User: How does a nanobody grip a site made largely of hydrophobic side chains, with strand backbone and a few polar groups among them? The target is uroporphyrinogen-III synthase from an unclassified Thioalkalivibrio, possibly just one domain of it.

Target sequence: ADAAETGRVTGLIEALIAGEVDAIAFTSQAQVRRLLAVARAGDRHDMLGVALERTVVAAIGPVVAEELRAHGISPAVVPEGRYFMKPLVSALTRHLRGTA

Starting nanobody: QVQLQESGGGSVQAGGSLTLSCAASGYSSTIIMTGWFRQAPGKENEGVAAINILLGSTTYADSVKGRFTISRDNAKDTVYLRMNSLKPEDTAIYYCASLRANRETKKVDYYWGQGTQVTVSS

Computed backbone of the complex, before any changes:
Amino acid sequence: ADAAETGRVTGLIEALIAGEVDAIAFTSQAQVRRLLAVARAGDRHDMLGVALERTVVAAIGPVVAEELRAHGISPAVVPEGRYFMKPLVSALTRHLRGTA
Amino acid sequence: QVQLQESGGGSVQAGGSLTLSCAASGYSSTIIMTGWFRQAPGKENEGVAAINILLGSTTYADSVKGRFTISRDNAKDTVYLRMNSLKPEDTAIYYCASLRANRETKKVDYYWGQGTQVTVSS
Repeated sequence: ADAAETGRVTGLIEALIAGEVDAIAFTSQAQVRRLLAVARAGDRHDMLGVALERTVVAAIGPVVAEELRAHGISPAVVPEGRYFMKPLVSALTRHLRGTA
Repeated sequence: QVQLQESGGGSVQAGGSLTLSCAASGYSSTIIMTGWFRQAPGKENEGVAAINILLGSTTYADSVKGRFTISRDNAKDTVYLRMNSLKPEDTAIYYCASLRANRETKKVDYYWGQGTQVTVSS
């Protein structure tokens, strides 16, 4: 986490608060923790929480989902982060069978 | 509707390189993740790589780590798969797929490209 990365995360937080982001997907606990830590450091924690209630929040896998829930965020759970590709592969297989 | 168009497939010798592109149109601002998947004859579909559009993080199948790189160009709504050190085992039809979040319905939808053939000769 360097100054450039913190700046990018701060920009994302501002976009979320402004309602400019329709959805966000978290693929690791570290992503969740970093977003919240940067928001706290910038005095944005409460505003971000409200913004995330209005935003489609996806958790890739149950571990990330549990992390989000521990912080009061109720995610749409997408296939496990470690196995994100397998559920997409399954959906692709179904798609190909439907088009063949 | 999100539409995905792959390009960049073809034939190369083992050890060679190719770069695949996946251009999105329609509701590209609602795409949250894009990934590359492949289907080789006689094998199950395999996820290859994925990128988190907003957070920038990437994920790779073990079989391609260190050889393939996924990246994005936000200005063109395009995701790339740079494939280096190609092996005959990488021969497959490669598909891009995106996850779209629909804020109005609160659903995550899947969208697929048509596929592009990659053939790696010994």

Reply: It has to cover the nonpolar surface while finding partners for any polar groups it buries. At the start, CDR1 and CDR2 meet the target strand from Ala23 to Phe26, while framework residues and part of CDR3 lie against the helix from Met85 to Leu96. Numbering is sequential along each chain, without an antibody scheme. All structures and outcomes here are computed rather than measured, and real binding may differ.

User: What happens on changing the binder's tyrosine 110 to aspartate, in CDR3?

Reply: The variant is a much better predicted binder and becomes the parent sequence. Tyr110 packs against the target's Leu88 and Ala91, whereas aspartate only grazes Ala91. Elsewhere, the binder's Ser29 gains a hydrogen bond to Asp22 and its Thr30 settles on Ala23, although Phe37 leaves the target's Met85 and Ser57 loses its bond to Thr27. Removing the ring may let CDR1 seat more closely.

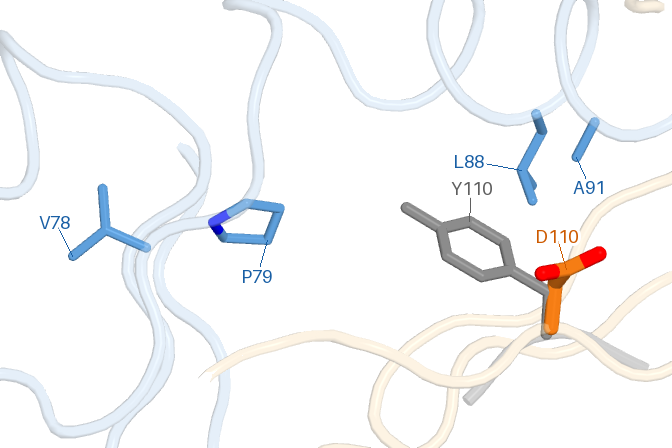
Tyrosine 110 to aspartate near the target's Leu88 and Ala91, with the old side chain gray, the new one orange and target residues blue. Only one of the repeated predictions is pictured each time, with dashes for its possible hydrogen bonds; the description keeps to bonds found in a majority of the models.

User: And aspartate 110 to serine?

Reply: The modelled interface is essentially unchanged, so aspartate stays. Serine also just brushes the target's Ala91, suggesting that the earlier gain comes from shedding tyrosine's bulk rather than adding a charge.

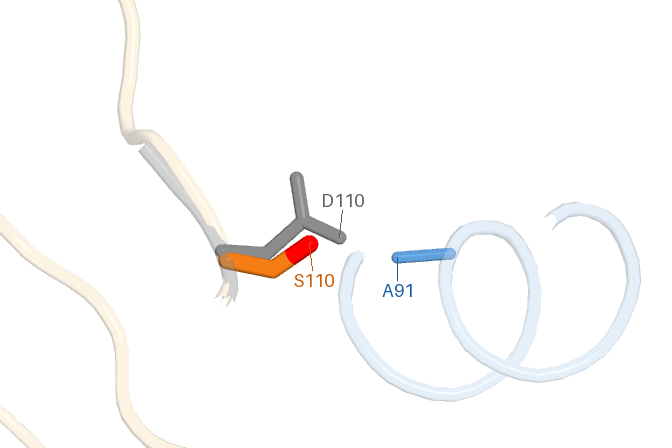
Aspartate 110 to serine beside the target's Ala91.

User: What about leucine 54 to asparagine, in CDR2?

Reply: The modelled interface improves, and Asn54 joins the parent sequence. Leucine rests on the target's Leu12, Val21 and Ile24. Asparagine keeps Ile24 and hydrogen-bonds to the backbone of Ala23, while the binder's Leu55 picks up Leu12. The amide probably helps by satisfying a strand backbone group that leucine can only cover.

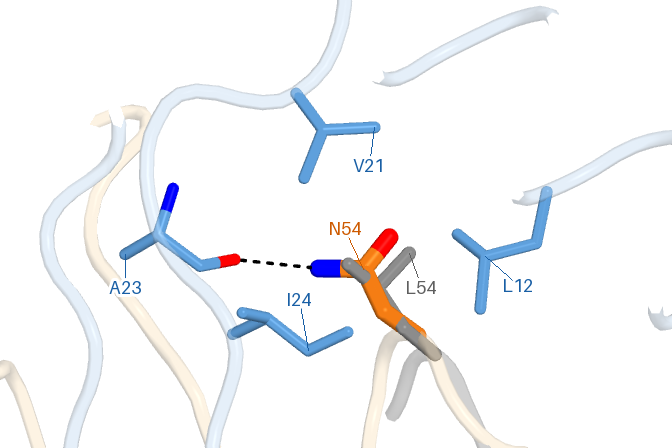
Leucine 54 to asparagine among the target's Leu12, Val21, Ala23 and Ile24.

User: How does asparagine 54 to glutamate fare?

Reply: It gives a poorer predicted binder. Glutamate touches the target's Val21 and Ile24 but lacks the bond to Ala23, plausibly because a carboxylate cannot donate one. CDR1 also loses packing on Asp22 and Ala23, and the binder's Arg103 loses a hydrogen bond to the target's Thr55 backbone.

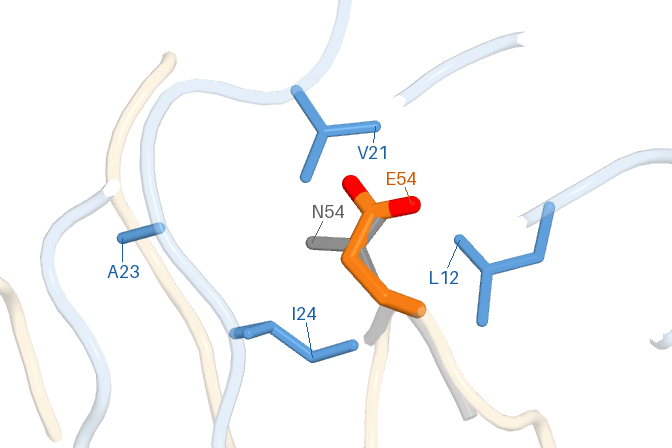
Asparagine 54 to glutamate near the target's Val21, Ala23 and Ile24.

User: Suppose we change leucine 55 to phenylalanine, also in CDR2.

Reply: Predicted binding stays about level, and leucine is retained. Leu55 already nestles against the target's Leu12, Ile24, Phe26 and Gln31. The ring adds Ala25 and Leu35, so there is room for it, but the extra coverage brings no evident benefit.

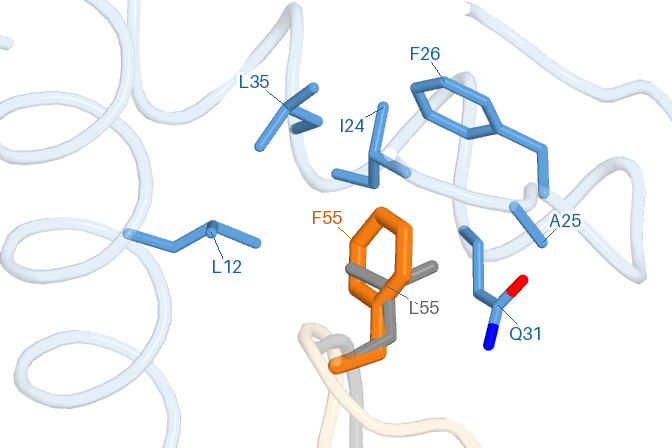
Leucine 55 to phenylalanine with the target's Leu12, Ile24, Ala25, Phe26, Gln31 and Leu35.

User: What does methionine 33 to valine do in CDR1?

Reply: The modelled interface deteriorates sharply. Methionine reaches the target's Phe84, while valine touches Leu88 instead. In CDR3, Leu99 comes off Leu88 and Val108 comes off the target's Pro79. A short, branched side chain seems unable to fill the space as flexible methionine does.

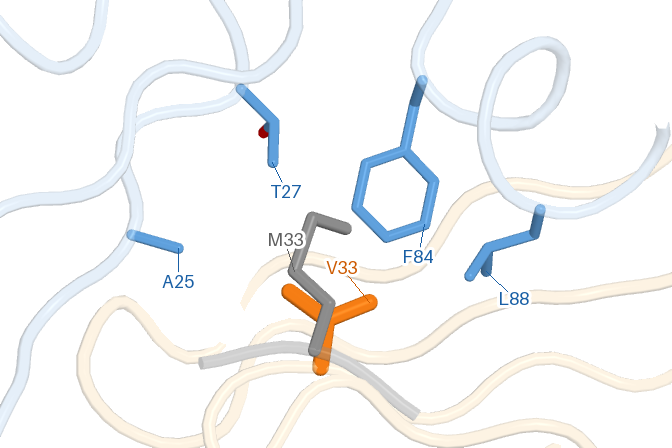
Methionine 33 to valine near the target's Phe84 and Leu88.

User: And serine 29 to aspartate, in the same loop?

Reply: This variant is a far poorer predicted binder. Serine packs against and hydrogen-bonds to the target's Asp22, whereas aspartate finds no lasting contact, probably because the carboxylates repel. The binder's Met33 and Ala101 gain some packing, but its Arg103 loses the Thr55 bond and Val108 leaves Pro79.

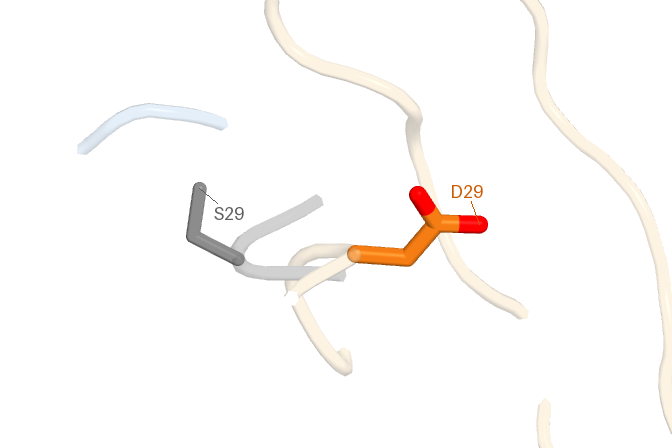
Serine 29 to aspartate, with the old binder laid onto the new pose and no target residue near enough to draw.

User: What comes of alanine 50 to tyrosine, in CDR2?

Reply: The modelled interface holds about steady, so alanine stays in the parent sequence. Ala50 has no consistent contact with the target. Tyrosine reaches its Met85, and the binder's Met33 gains Thr27, but these additions yield no clear advantage.

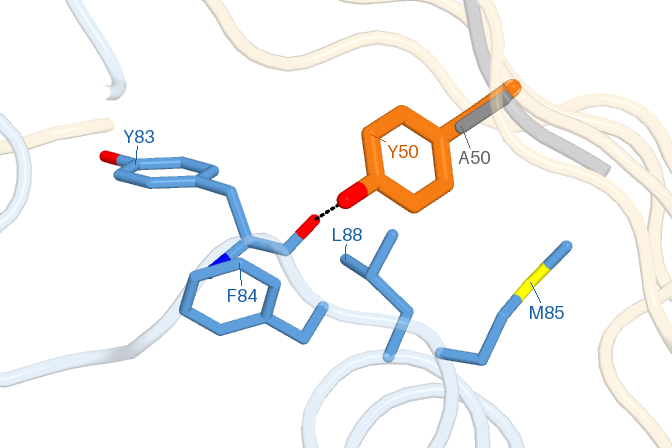
Alanine 50 to tyrosine near the target's Phe84, Met85 and Leu88.

User: How about isoleucine 32 to lysine, in CDR1?

Reply: It is a much poorer predicted binder. Isoleucine lies across the target's Ala23, Ile24 and Ala25. With lysine, the complex has no reliable predicted arrangement, so its contacts cannot be described. The cost of burying a charge on this nonpolar patch is a likely cause.

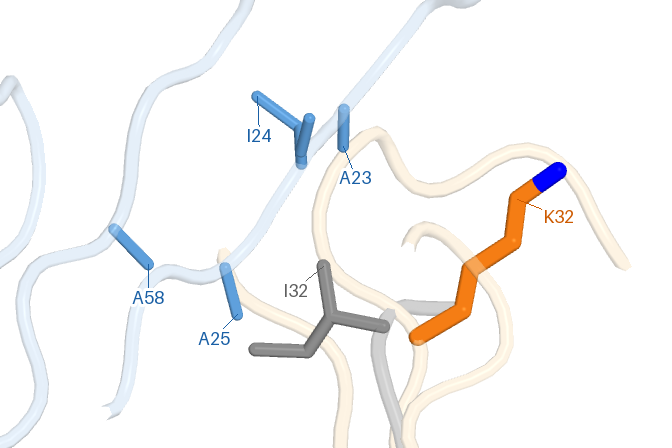
Isoleucine 32 to lysine, laid onto the earlier design's pose beside the target's Ala23, Ile24, Ala25 and Ala58.

User: And isoleucine 32 to leucine?

Reply: The modelled interface deteriorates. Leucine keeps the same strand contacts and adds the target's Ala58, but the binder's Arg103 loses its bond to Thr55. Since both side chains are hydrophobic, shape probably matters: leucine branches farther from the backbone and may nudge the binder out of place.

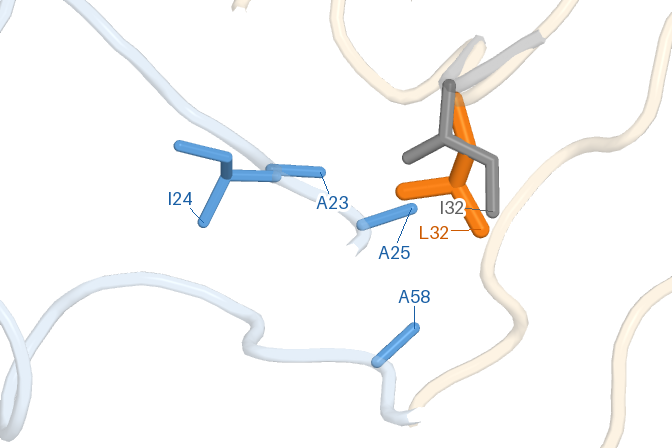
Isoleucine 32 to leucine against the target's Ala23, Ile24, Ala25 and Ala58.

User: What happens with asparagine 54 to lysine?

Reply: The variant is a comparable predicted binder, and asparagine remains. Lysine packs on the target's Val21 and Ile24 and preserves the bond to the Ala23 backbone. Asparagine and lysine can donate a hydrogen bond while leucine and glutamate cannot, which fits the pattern at this position.

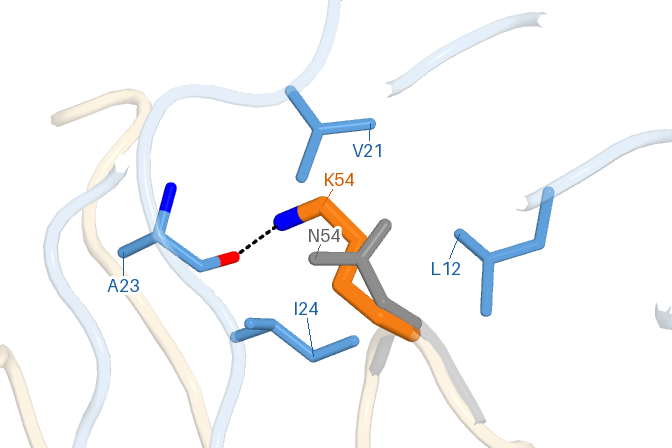
Asparagine 54 to lysine near the target's Val21, Ala23 and Ile24.

User: And leucine 55 to tyrosine?

Reply: The modelled interface neither improves nor deteriorates appreciably, so leucine stays. Tyrosine keeps the target's Leu12, Phe26 and Gln31, bonds to the Gln31 backbone, and bonds to Arg8 through its own backbone. However, both it and the binder's Asn54 lose Ile24, so the polar gains may simply offset lost packing.

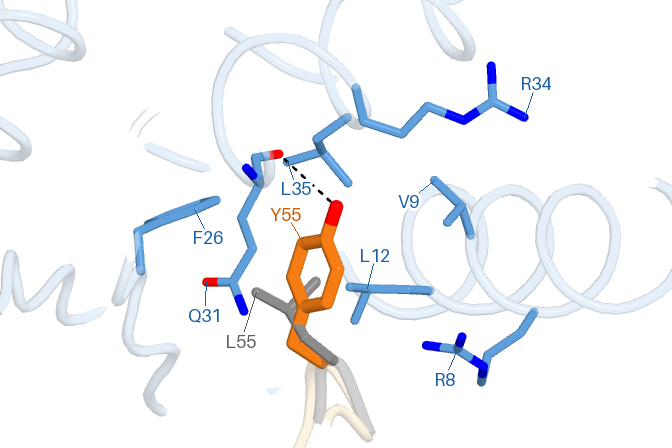
Leucine 55 to tyrosine with the target's Arg8, Leu12, Phe26 and Gln31.

User: What about isoleucine 32 to valine?

Reply: Predicted binding is much the same, and isoleucine is kept. Valine covers the same Ala23, Ile24 and Ala25 of the target. Like isoleucine, it branches at the beta carbon, supporting the inference that this shape suits the strand better than leucine's.

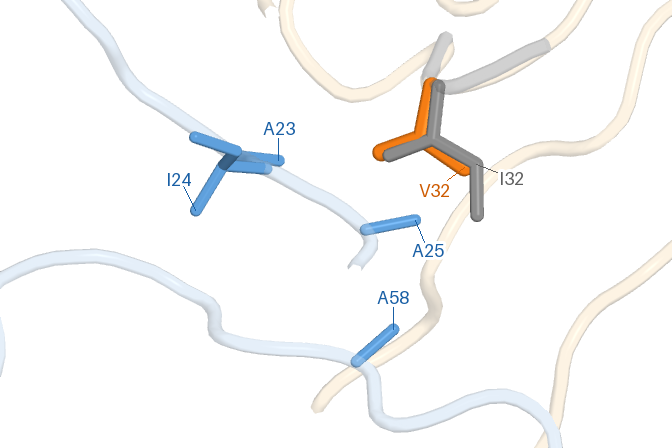
Isoleucine 32 to valine against the target's Ala23, Ile24 and Ala25.

User: How does asparagine 52 to aspartate turn out, in CDR2?

Reply: The modelled interface deteriorates severely. Asn52 hydrogen-bonds to the backbone of the target's Ala25, while aspartate only skims Ala25, Thr27 and Gln31. The two are nearly the same size, so the likely problem is trading an amide donor for a charge with no partner.

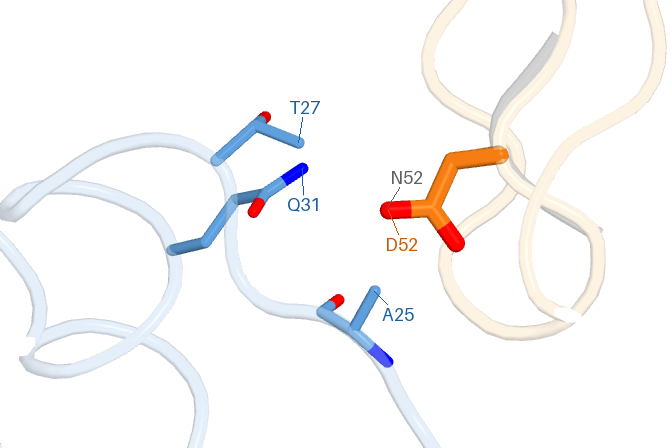
Asparagine 52 to aspartate near the target's Ala25, Thr27 and Gln31.

User: What does alanine 50 to methionine do?

Reply: It makes a better predicted binder, and Met50 enters the parent sequence. Where alanine falls short of the target, methionine packs on Met85 and Leu88, and the binder's Phe37 regains Met85. Tyrosine reaches only Met85, so a flexible nonpolar chain appears to fit this helix face better than a rigid ring.

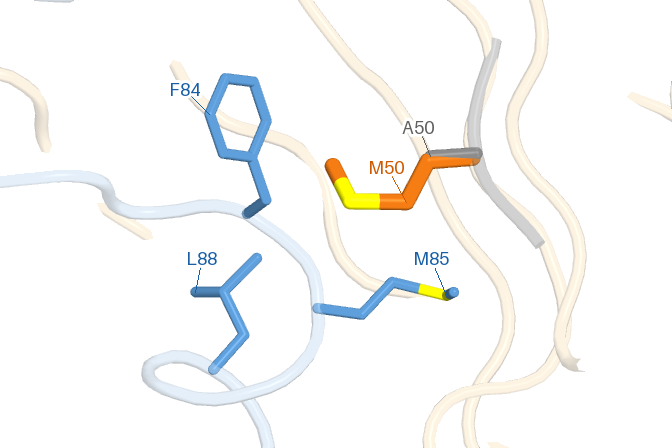
Alanine 50 to methionine near the target's Phe84, Met85 and Leu88.

User: And alanine 101 to isoleucine, in CDR3?

Reply: The result is a poorer predicted binder, so alanine stays. Ala101 lightly touches the target's Ala23, Val56, Ala58 and Val77. Isoleucine packs more fully on Val56, Ala58 and Val77, but the binder's Thr30 loses Asp22 and its Arg103 loses the Thr55 bond. The added bulk may prop neighbouring residues away from the target.

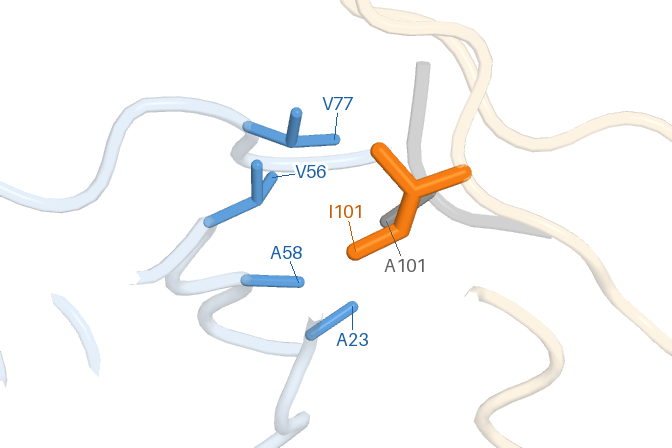
Alanine 101 to isoleucine among the target's Ala23, Val56, Ala58 and Val77.

User: Which design is best overall?

Reply: The one combining tyrosine 110 to aspartate, leucine 54 to asparagine and alanine 50 to methionine. It is a much better predicted binder than the starting nanobody, and its interface is modelled with confidence.

Final sequence: QVQLQESGGGSVQAGGSLTLSCAASGYSSTIIMTGWFRQAPGKENEGVAMININLGSTTYADSVKGRFTISRDNAKDTVYLRMNSLKPEDTAIYYCASLRANRETKKVDDYWGQGTQVTVSS

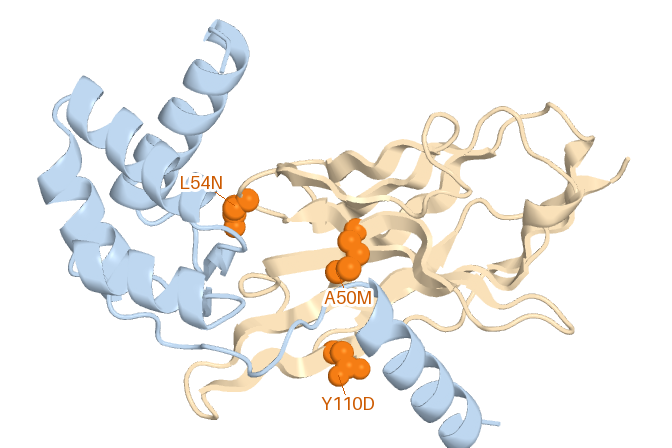
The whole final complex, with the target pale blue, the binder pale orange and the side chains that differ from the start as orange spheres.

User: So what does this target want from a binder?

Reply: Along the target's strand, the predictions favor hydrogen-bond donors beside closely fitted nonpolar groups. That means Asn52 for the Ala25 backbone, asparagine or lysine at binder position 54 for the Ala23 backbone, and Ser29 for nearby Asp22. Position 32 suits isoleucine or valine, while position 55 takes leucine or an aromatic ring about equally well.

Against the helix, they favor hydrophobic coverage, with the binder's Met50, Phe37, Tyr95, Leu99 and Trp112 spread over the target's Met85 to Leu96. Of these, only position 50 is probed by substitution. Methionine is also preferred to valine at 33, and small side chains do best at 101 and 110.

The predictions disfavor acidic residues at binder positions 29, 52 and 54, lysine or leucine at 32, and extra packing that costs an existing hydrogen bond, such as the one from the binder's Arg103 to the target's Thr55 backbone.